Fitting an antibody to a Mesorhizobium DUF982 protein

How can an antibody cover a largely helical surface where oily side chains lie among both acids and bases? It must bury the former without stranding the latter. The target is a DUF982 domain-containing protein from an unclassified Mesorhizobium, possibly just one domain of it. All structures and binding effects here are computed, not measured.

Target sequence: MLTFSSPVRVKSPRIGITREVNNVETAAEELLTWRSRSITWKAAIAACLAAKEGTGTAEEARAKFQIAAKAYGVLR

Starting antibody Fv: VH: QVQLQESGPGLVKPSETLSLTCTVSGFHNRNLLDSWIRQPPGKGLEWIGYIIDGEIRVFHSPLKSRVTISVDTSKNQFSLKLSSVTAADTAVYYCAKTEYSVDSLGHLVISADYWGQGTLVTVSS VL: DIQMTQSPSSLSASVGDRVTITCRASENIKRKLAWYQQKQGKAPKLLLYAASNQADGVPSRFSGSGSGTDYTLTISSLQPEDFATYFCQHNRLFGWTFGQGTKLEIK

In silico complex, binder last:
Amino acid sequence: MLTFSSPVRVKSPRIGITREVNNVETAAEELLTWRSRSITWKAAIAACLAAKEGTGTAEEARAKFQIAAKAYGVLR
Amino acid sequence: QVQLQESGPGLVKPSETLSLTCTVSGFHNRNLLDSWIRQPPGKGLEWIGYIIDGEIRVFHSPLKSRVTISVDTSKNQFSLKLSSVTAADTAVYYCAKTEYSVDSLGHLVISADYWGQGTLVTVSS
Amino acid sequence: DIQMTQSPSSLSASVGDRVTITCRASENIKRKLAWYQQKQGKAPKLLLYAASNQADGVPSRFSGSGSGTDYTLTISSLQPEDFATYFCQHNRLFGWTFGQGTKLEIK
Repeated sequence: MLTFSSPVRVKSPRIGITREVNNVETAAEELLTWRSRSITWKAAIAACLAAKEGTGTAEEARAKFQIAAKAYGVLR
Repeated sequence: QVQLQESGPGLVKPSETLSLTCTVSGFHNRNLLDSWIRQPPGKGLEWIGYIIDGEIRVFHSPLKSRVTISVDTSKNQFSLKLSSVTAADTAVYYCAKTEYSVDSLGHLVISADYWGQGTLVTVSS
Repeated sequence: DIQMTQSPSSLSASVGDRVTITCRASENIKRKLAWYQQKQGKAPKLLLYAASNQADGVPSRFSGSGSGTDYTLTISSLQPEDFATYFCQHNRLFGWTFGQGTKLEIK
């Protein structure tokens, strides 16, 4: 499992719950639950796939995911 | 009602490219994976690859260098190309659409799918 | 890739029997497990998803359980239409693997 150096914290649909996203696969799953898919979303999902394939890094995926989460309004 | 039908040549020569098209009719949801799966005669199922929401392609690692999956939304079709085929590629090929959704805990789940009837492709001289 | 191993490879049973098929993953699949039924000459049909949820139109005699690496399909009382091959499949993101299948035959 490709693990982040530190988790990205995001809002959960469950009331009062914050999710800690600590790896590439979980980040990609979070992205797929989102209704809005902006350019930052596309960059994040591409970075997750690149990390899984070994052509990118987990930290690159983390950075792109954090940017997408902020743009989508779920970053904590 | 979603219906899927595979089409393409049933016989392909070794070293050539296997090419199949899946034609989709009926209701089209967002949150779909367009998949290709194969089953050699008398054997189990092997996932080949999928496209997530028409955008993200994921392939079974041993096949990745030989597989192309593409979408033509104007025709409600998605396609498989498998290059450099050998007898080991003889199989029934299925196309499928898989729905994913979000459960009550907010997690991604696979919740339904729709399969074509399958088409046999034989690789032979 | 995550390996999926089914047990048994084949099973003979009678109508009315309770049968259990197991599936073991080479690593934690977080209950992202589907069970499929395939009758001869037909496409596979989804029975259960997320380890234990019945797909639409699936009879209640089909149930699933498990977590982590170990999962079970149970058919509580076999019917004549249940003789088929059964496959488990993990569907964690970024690749899927099917088990090798379990052929359920009439005794």

Numbering is sequential along each chain. Antibody residues are marked heavy or light; all others belong to the target.

Problem: What does heavy Arg30→Lys/Gly106→Pro with light Arg92→Lys/Leu93→Gly do to the starting design?

Solution: The modelled interface deteriorates. In CDR-H3, proline, which has no amide hydrogen, loses glycine's backbone hydrogen bond to Arg19. In CDR-L3, glycine gives up leucine's packing on Ala28, Glu29 and Leu32, though light Lys92 keeps the Glu25 salt bridge. The pose shifts, obscuring individual effects.

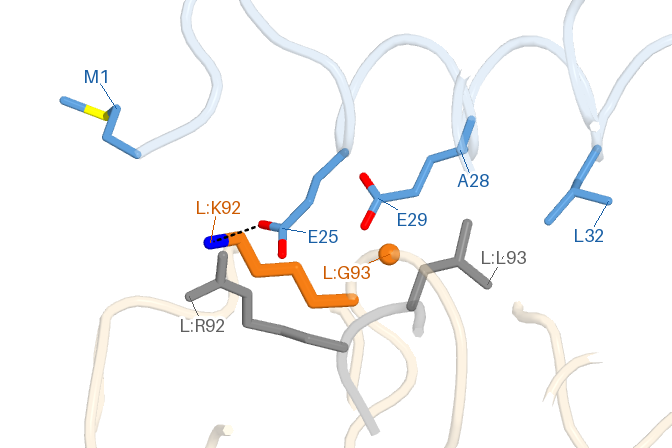
Light Leu93→Gly/Arg92→Lys near Glu25, Ala28, Glu29 and Leu32, with old side chains gray, new ones orange and target residues blue. In every panel, a dashed line is a polar contact in that particular model; the text goes by what most predictions agree on, which may be fewer bonds.

Problem: How does heavy Arg30→Tyr/Ile56→His with light Lys32→Ile/Leu93→Val compare?

Solution: It is far inferior by the score. Light Val93 retains leucine's partners, but uncharged light Ile32 loses the Glu29 salt bridge. In CDR-H2, heavy His56 leaves Trp41 and sets a polar ring against oily Ile45, Ala46 and Leu49, plausibly a poor match.

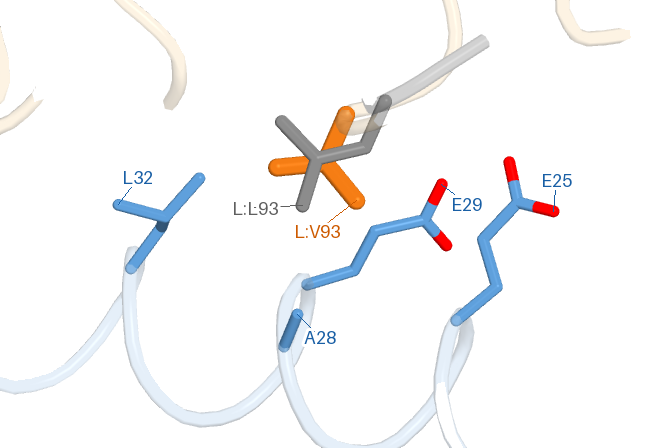
Light Leu93→Val beside Ala28, Glu29 and Leu32.

Problem: What follows from heavy Arg30→Gln/Asn31→Tyr/Val58→Met/His107→Gln?

Solution: The score hardly moves. Heavy Tyr31 in CDR-H1 rests on Arg37, which asparagine only grazed, while heavy Gln107 loses histidine's hydrogen bond to Arg19. Gain and loss may cancel. The starting design remains the running best.

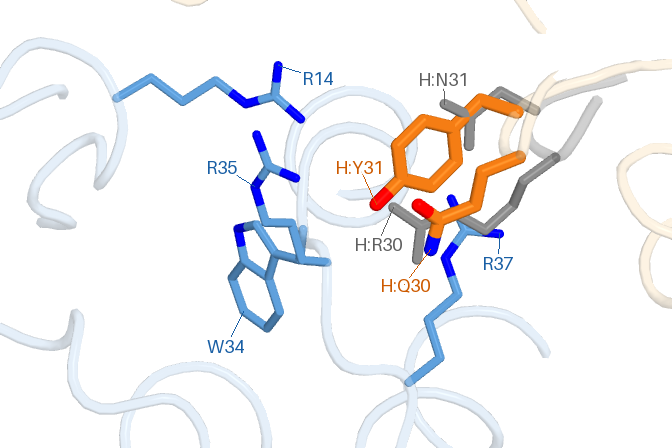
Heavy Asn31→Tyr/Arg30→Gln near Arg35 and Arg37.

Problem: What about heavy Leu32→Tyr/Leu33→Phe?

Solution: The modelled interface improves, and this variant becomes the running best. Neither CDR-H1 position steadily touches the target before or after, although heavy Val58 now packs against Leu49. The aromatic rings may brace neighbouring loops, but the contacts do not establish why they help.

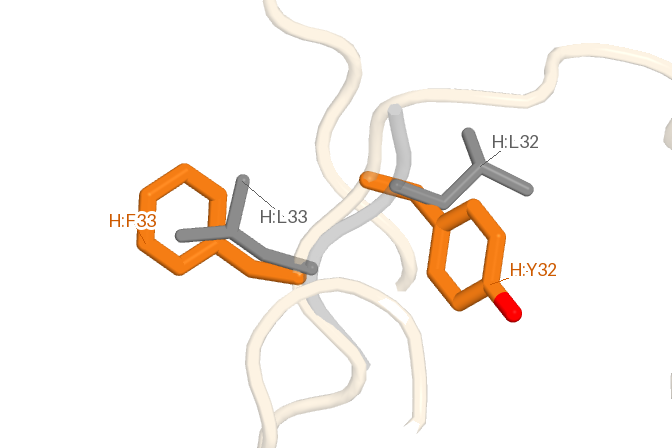
Heavy Leu32→Tyr/Leu33→Phe, with no target residue close enough to draw.

Problem: How does the running best respond to heavy Tyr100→Trp/Gly106→Arg with light Glu27→Arg/Phe94→Gly?

Solution: It becomes much less likely to bind, by the model. Light Phe94 in CDR-L3 lay against Ala28, Cys48, Leu49 and Lys52, a patch glycine cannot fill. Heavy Arg106 gains a salt bridge to Glu30, but replaces the backbone bond to Arg19 with like-charge proximity. Both changes probably cost something.

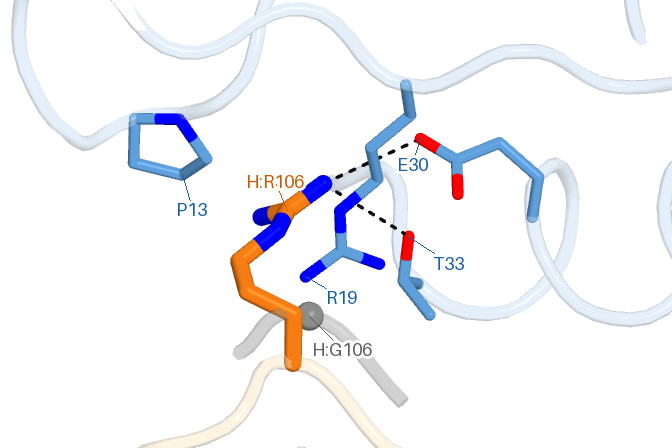
Heavy Gly106→Arg among Pro13, Arg19, Glu30 and Thr33.

Problem: Where does heavy Glu55→Tyr/Ile56→Thr with light Arg92→His/Phe94→His lead?

Solution: The modelled interface deteriorates sharply. Salt bridges vanish between heavy position 55 and Lys42, and between light position 92 and Glu25. Heavy Thr56 only brushes Ile45, and light His94 holds just Lys52 of phenylalanine's partners, suggesting that smaller polar groups cover this helix poorly.

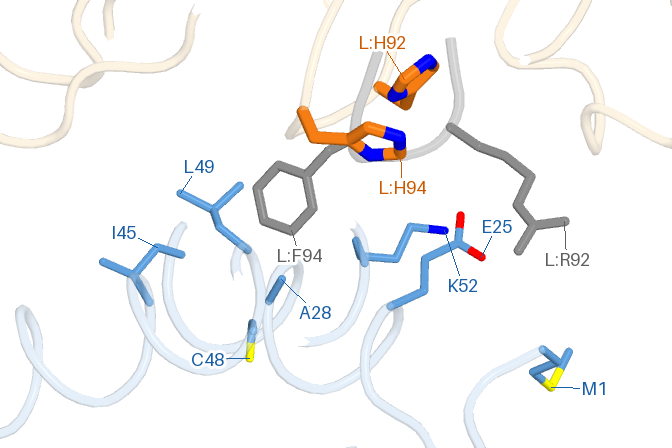
Light Phe94→His/Arg92→His near Glu25, Cys48, Leu49 and Lys52.

Problem: What is the effect of heavy Leu105→Asp/His107→Tyr in CDR-H3?

Solution: The variant is level with the running best by the score. Aspartate keeps the backbone bond to Arg19 and adds a salt bridge to Arg14, while tyrosine lies against Arg19. However, heavy Glu55 loses Lys42 and heavy Val58 loses Leu49, perhaps offsetting this. The edits are not kept.

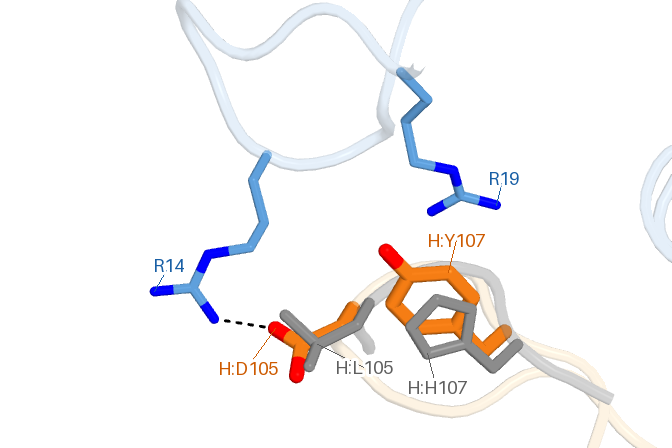
Heavy Leu105→Asp/His107→Tyr beside Arg14 and Arg19.

Problem: How does heavy Leu108→Tyr with light Phe94→Tyr fare?

Solution: Binding is less likely, by the model. Both tyrosines keep the old partners; the heavy one adds Glu29 and the light one hydrogen-bonds to the Ile45 backbone. Yet heavy Ile52 slips off Leu32, and light Arg92 stops packing on Glu25. The extra bulk may displace its neighbours.

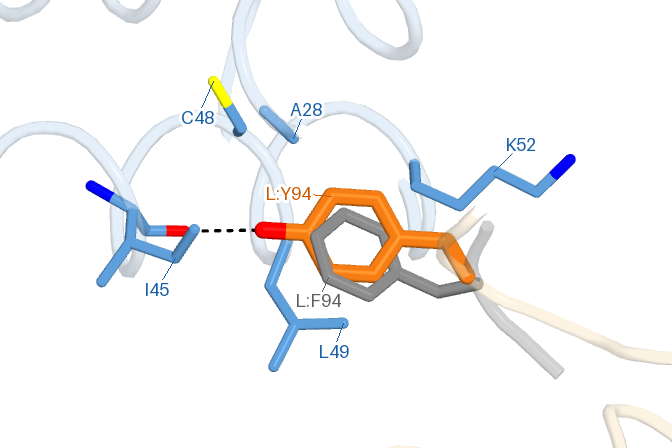
Light Phe94→Tyr against Ala28, Ile45, Cys48, Leu49 and Lys52.

Problem: What comes of heavy Val102→Thr/Leu105→Asp with light Lys30→Tyr/Gly95→Ser?

Solution: The modelled interface is about as good as before. Heavy Thr102 loosens valine's contact with Thr33, and heavy Asp105 keeps the Arg19 backbone bond without pairing with Arg14. The light positions make glancing contacts at most, which may explain their tolerance.

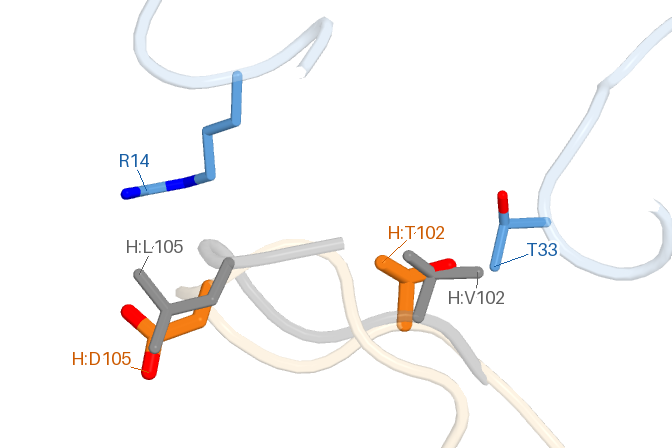
Heavy Leu105→Asp/Val102→Thr near Arg14 and Thr33.

Problem: And heavy Val58→Gln with light Lys30→Tyr?

Solution: By the score, little changes. Glutamine only skims Leu49, where valine packed, but heavy Ile56 takes up that contact, possibly compensating. Light Tyr30 in CDR-L1 settles against Met1.

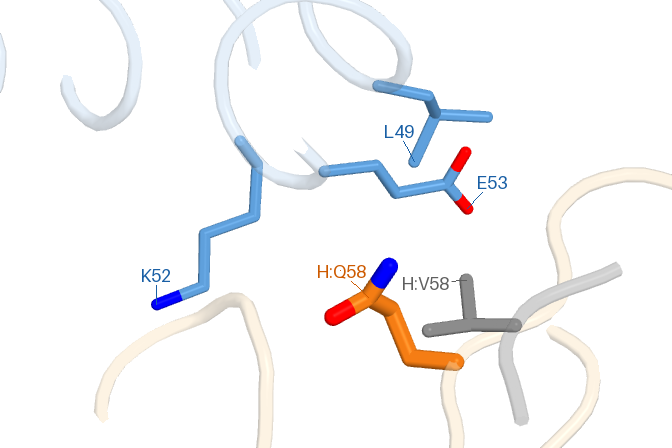
Heavy Val58→Gln near Leu49, Lys52 and Glu53.

Problem: What happens with heavy Tyr100→Phe and light Phe94→Leu?

Solution: This variant is inferior by the score. Without its hydroxyl, the heavy ring still packs on Leu32 but cannot hydrogen-bond to Arg37. Light Leu94 reaches Leu49 and Lys52 but misses Ala28 and Cys48. Either loss could be responsible.

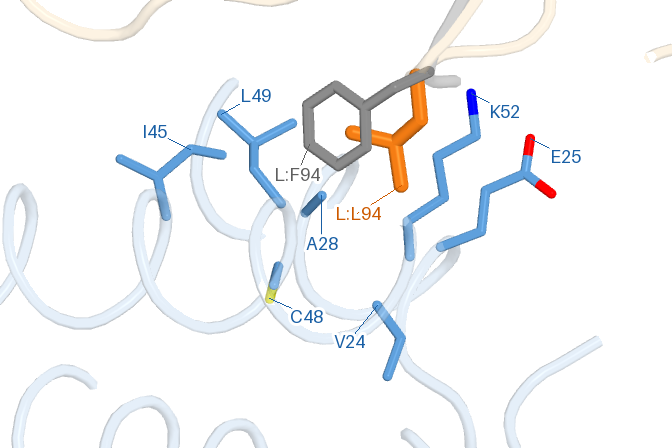
Light Phe94→Leu near Ala28, Cys48, Leu49 and Lys52.

Problem: How does heavy Leu105→Asp with light Arg92→Ser perform?

Solution: The model makes it less likely to bind. Short, neutral serine loses arginine's packing and salt bridge with Glu25, although light Lys32 picks up that acid. Heavy Asp105 keeps its Arg19 backbone bond and was tolerated earlier, so serine is the likelier cause.

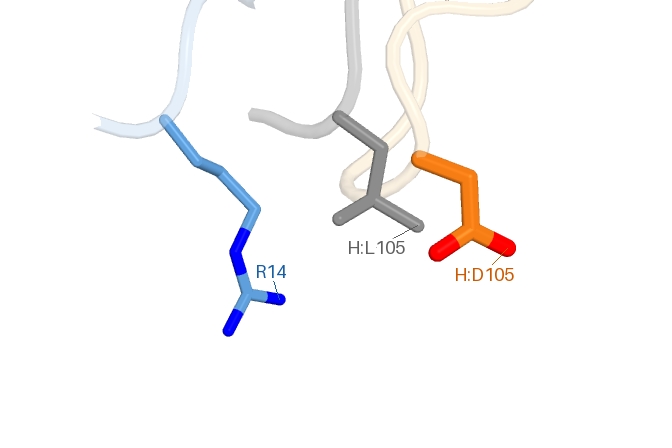
Heavy Leu105→Asp beside Arg14.

Problem: What does heavy Ile56→Thr/Tyr100→Leu with light Arg92→Gly/Phe94→Tyr produce?

Solution: A far inferior variant, by the score. No reliable pose emerges, so new contacts cannot be read. The replaced residues held Ile45, Leu32, Arg37, Glu25 and the Leu49 patch; disturbing them together probably leaves too little anchorage.

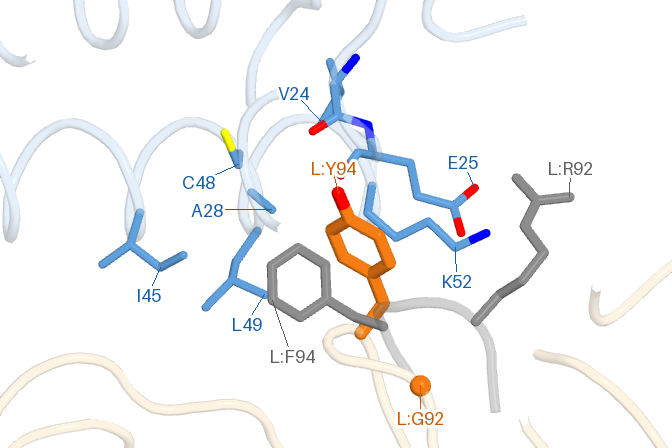
Light Phe94→Tyr/Arg92→Gly with Glu25, Ala28, Cys48 and Leu49.

Problem: What results from heavy Asn31→Ser/Gly106→His with light Lys32→Arg/Leu93→His?

Solution: The modelled interface deteriorates. Heavy His106 retains the Arg19 backbone bond and adds contacts, and light Arg32 preserves the Glu29 salt bridge. But light His93 abandons Ala28, Glu29 and Leu32 for Glu25 and Lys52, and light Arg92 loses its Glu25 bridge. These losses seem to dominate.

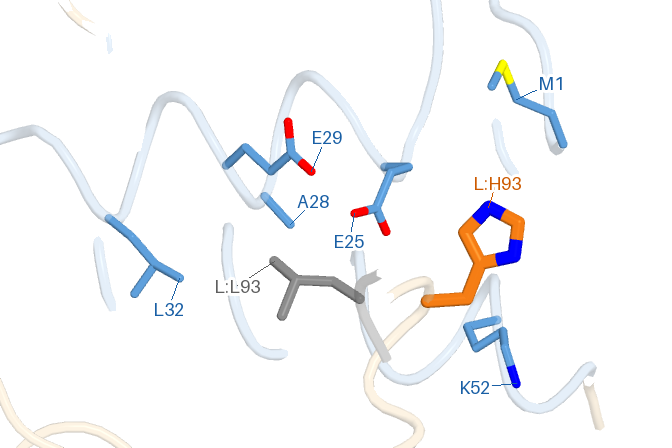
Light Leu93→His near Glu25, Ala28, Glu29, Leu32 and Lys52.

Problem: How does heavy Leu105→Asp/His107→Tyr/Ser111→Arg with light Arg31→Gly compare?

Solution: It is superior by the score and becomes the running best. Heavy Asp105 pairs with Arg14, heavy Tyr107 rests on Arg19, and light Phe94 gains Ile45. The first two edits were neutral alone, so heavy Arg111, light Gly31 or both appear to contribute, perhaps through loop shape, since neither steadily touches the target.

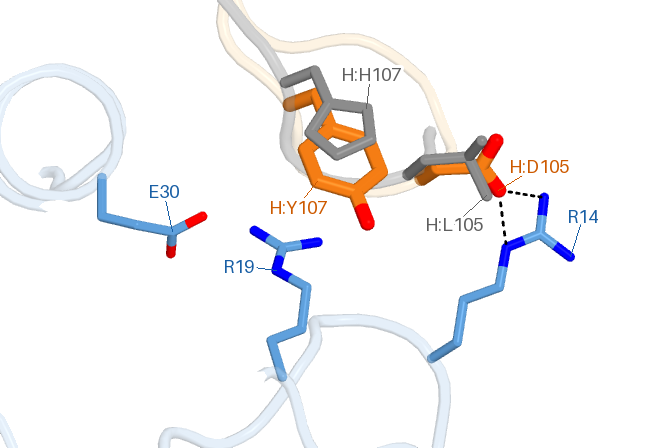
Heavy Leu105→Asp/His107→Tyr near Arg14, Arg19 and Glu30.

The overall best combines these edits with heavy Leu32→Tyr/Leu33→Phe and is much more likely to bind than the start, by the model.

Final design: VH: QVQLQESGPGLVKPSETLSLTCTVSGFHNRNYFDSWIRQPPGKGLEWIGYIIDGEIRVFHSPLKSRVTISVDTSKNQFSLKLSSVTAADTAVYYCAKTEYSVDSDGYLVIRADYWGQGTLVTVSS VL: DIQMTQSPSSLSASVGDRVTITCRASENIKGKLAWYQQKQGKAPKLLLYAASNQADGVPSRFSGSGSGTDYTLTISSLQPEDFATYFCQHNRLFGWTFGQGTKLEIK

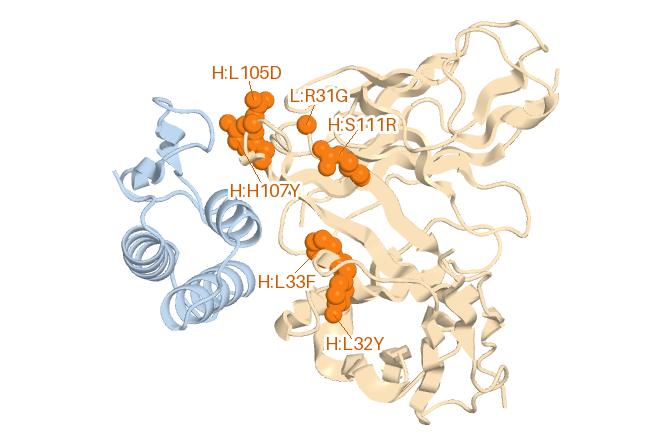
The final complex, with the target pale blue, the antibody pale orange and changed side chains as orange spheres.

What does this target want? The predictions favor a hydrophobic centre: light Phe94 across Ala28, Ile45, Cys48 and Leu49, heavy Ile56 on Trp41 and Ile45, and light Leu93 with heavy Ile52, Tyr100 and Leu108 around Leu32. At the rim they favor complementary polar groups: light Arg92 and Lys32 near Glu25 and Glu29, heavy Asp53 and the heavy Tyr100 hydroxyl at Arg37, and heavy Asp105 by Arg14, with heavy Gly106 and Tyr107 along Arg19. Aromatics at heavy positions 32 and 33 appear to help indirectly.

The predictions disfavor shrinking the central side chains, making them more polar, or removing the charge at light position 92, though these lessons come from combined edits.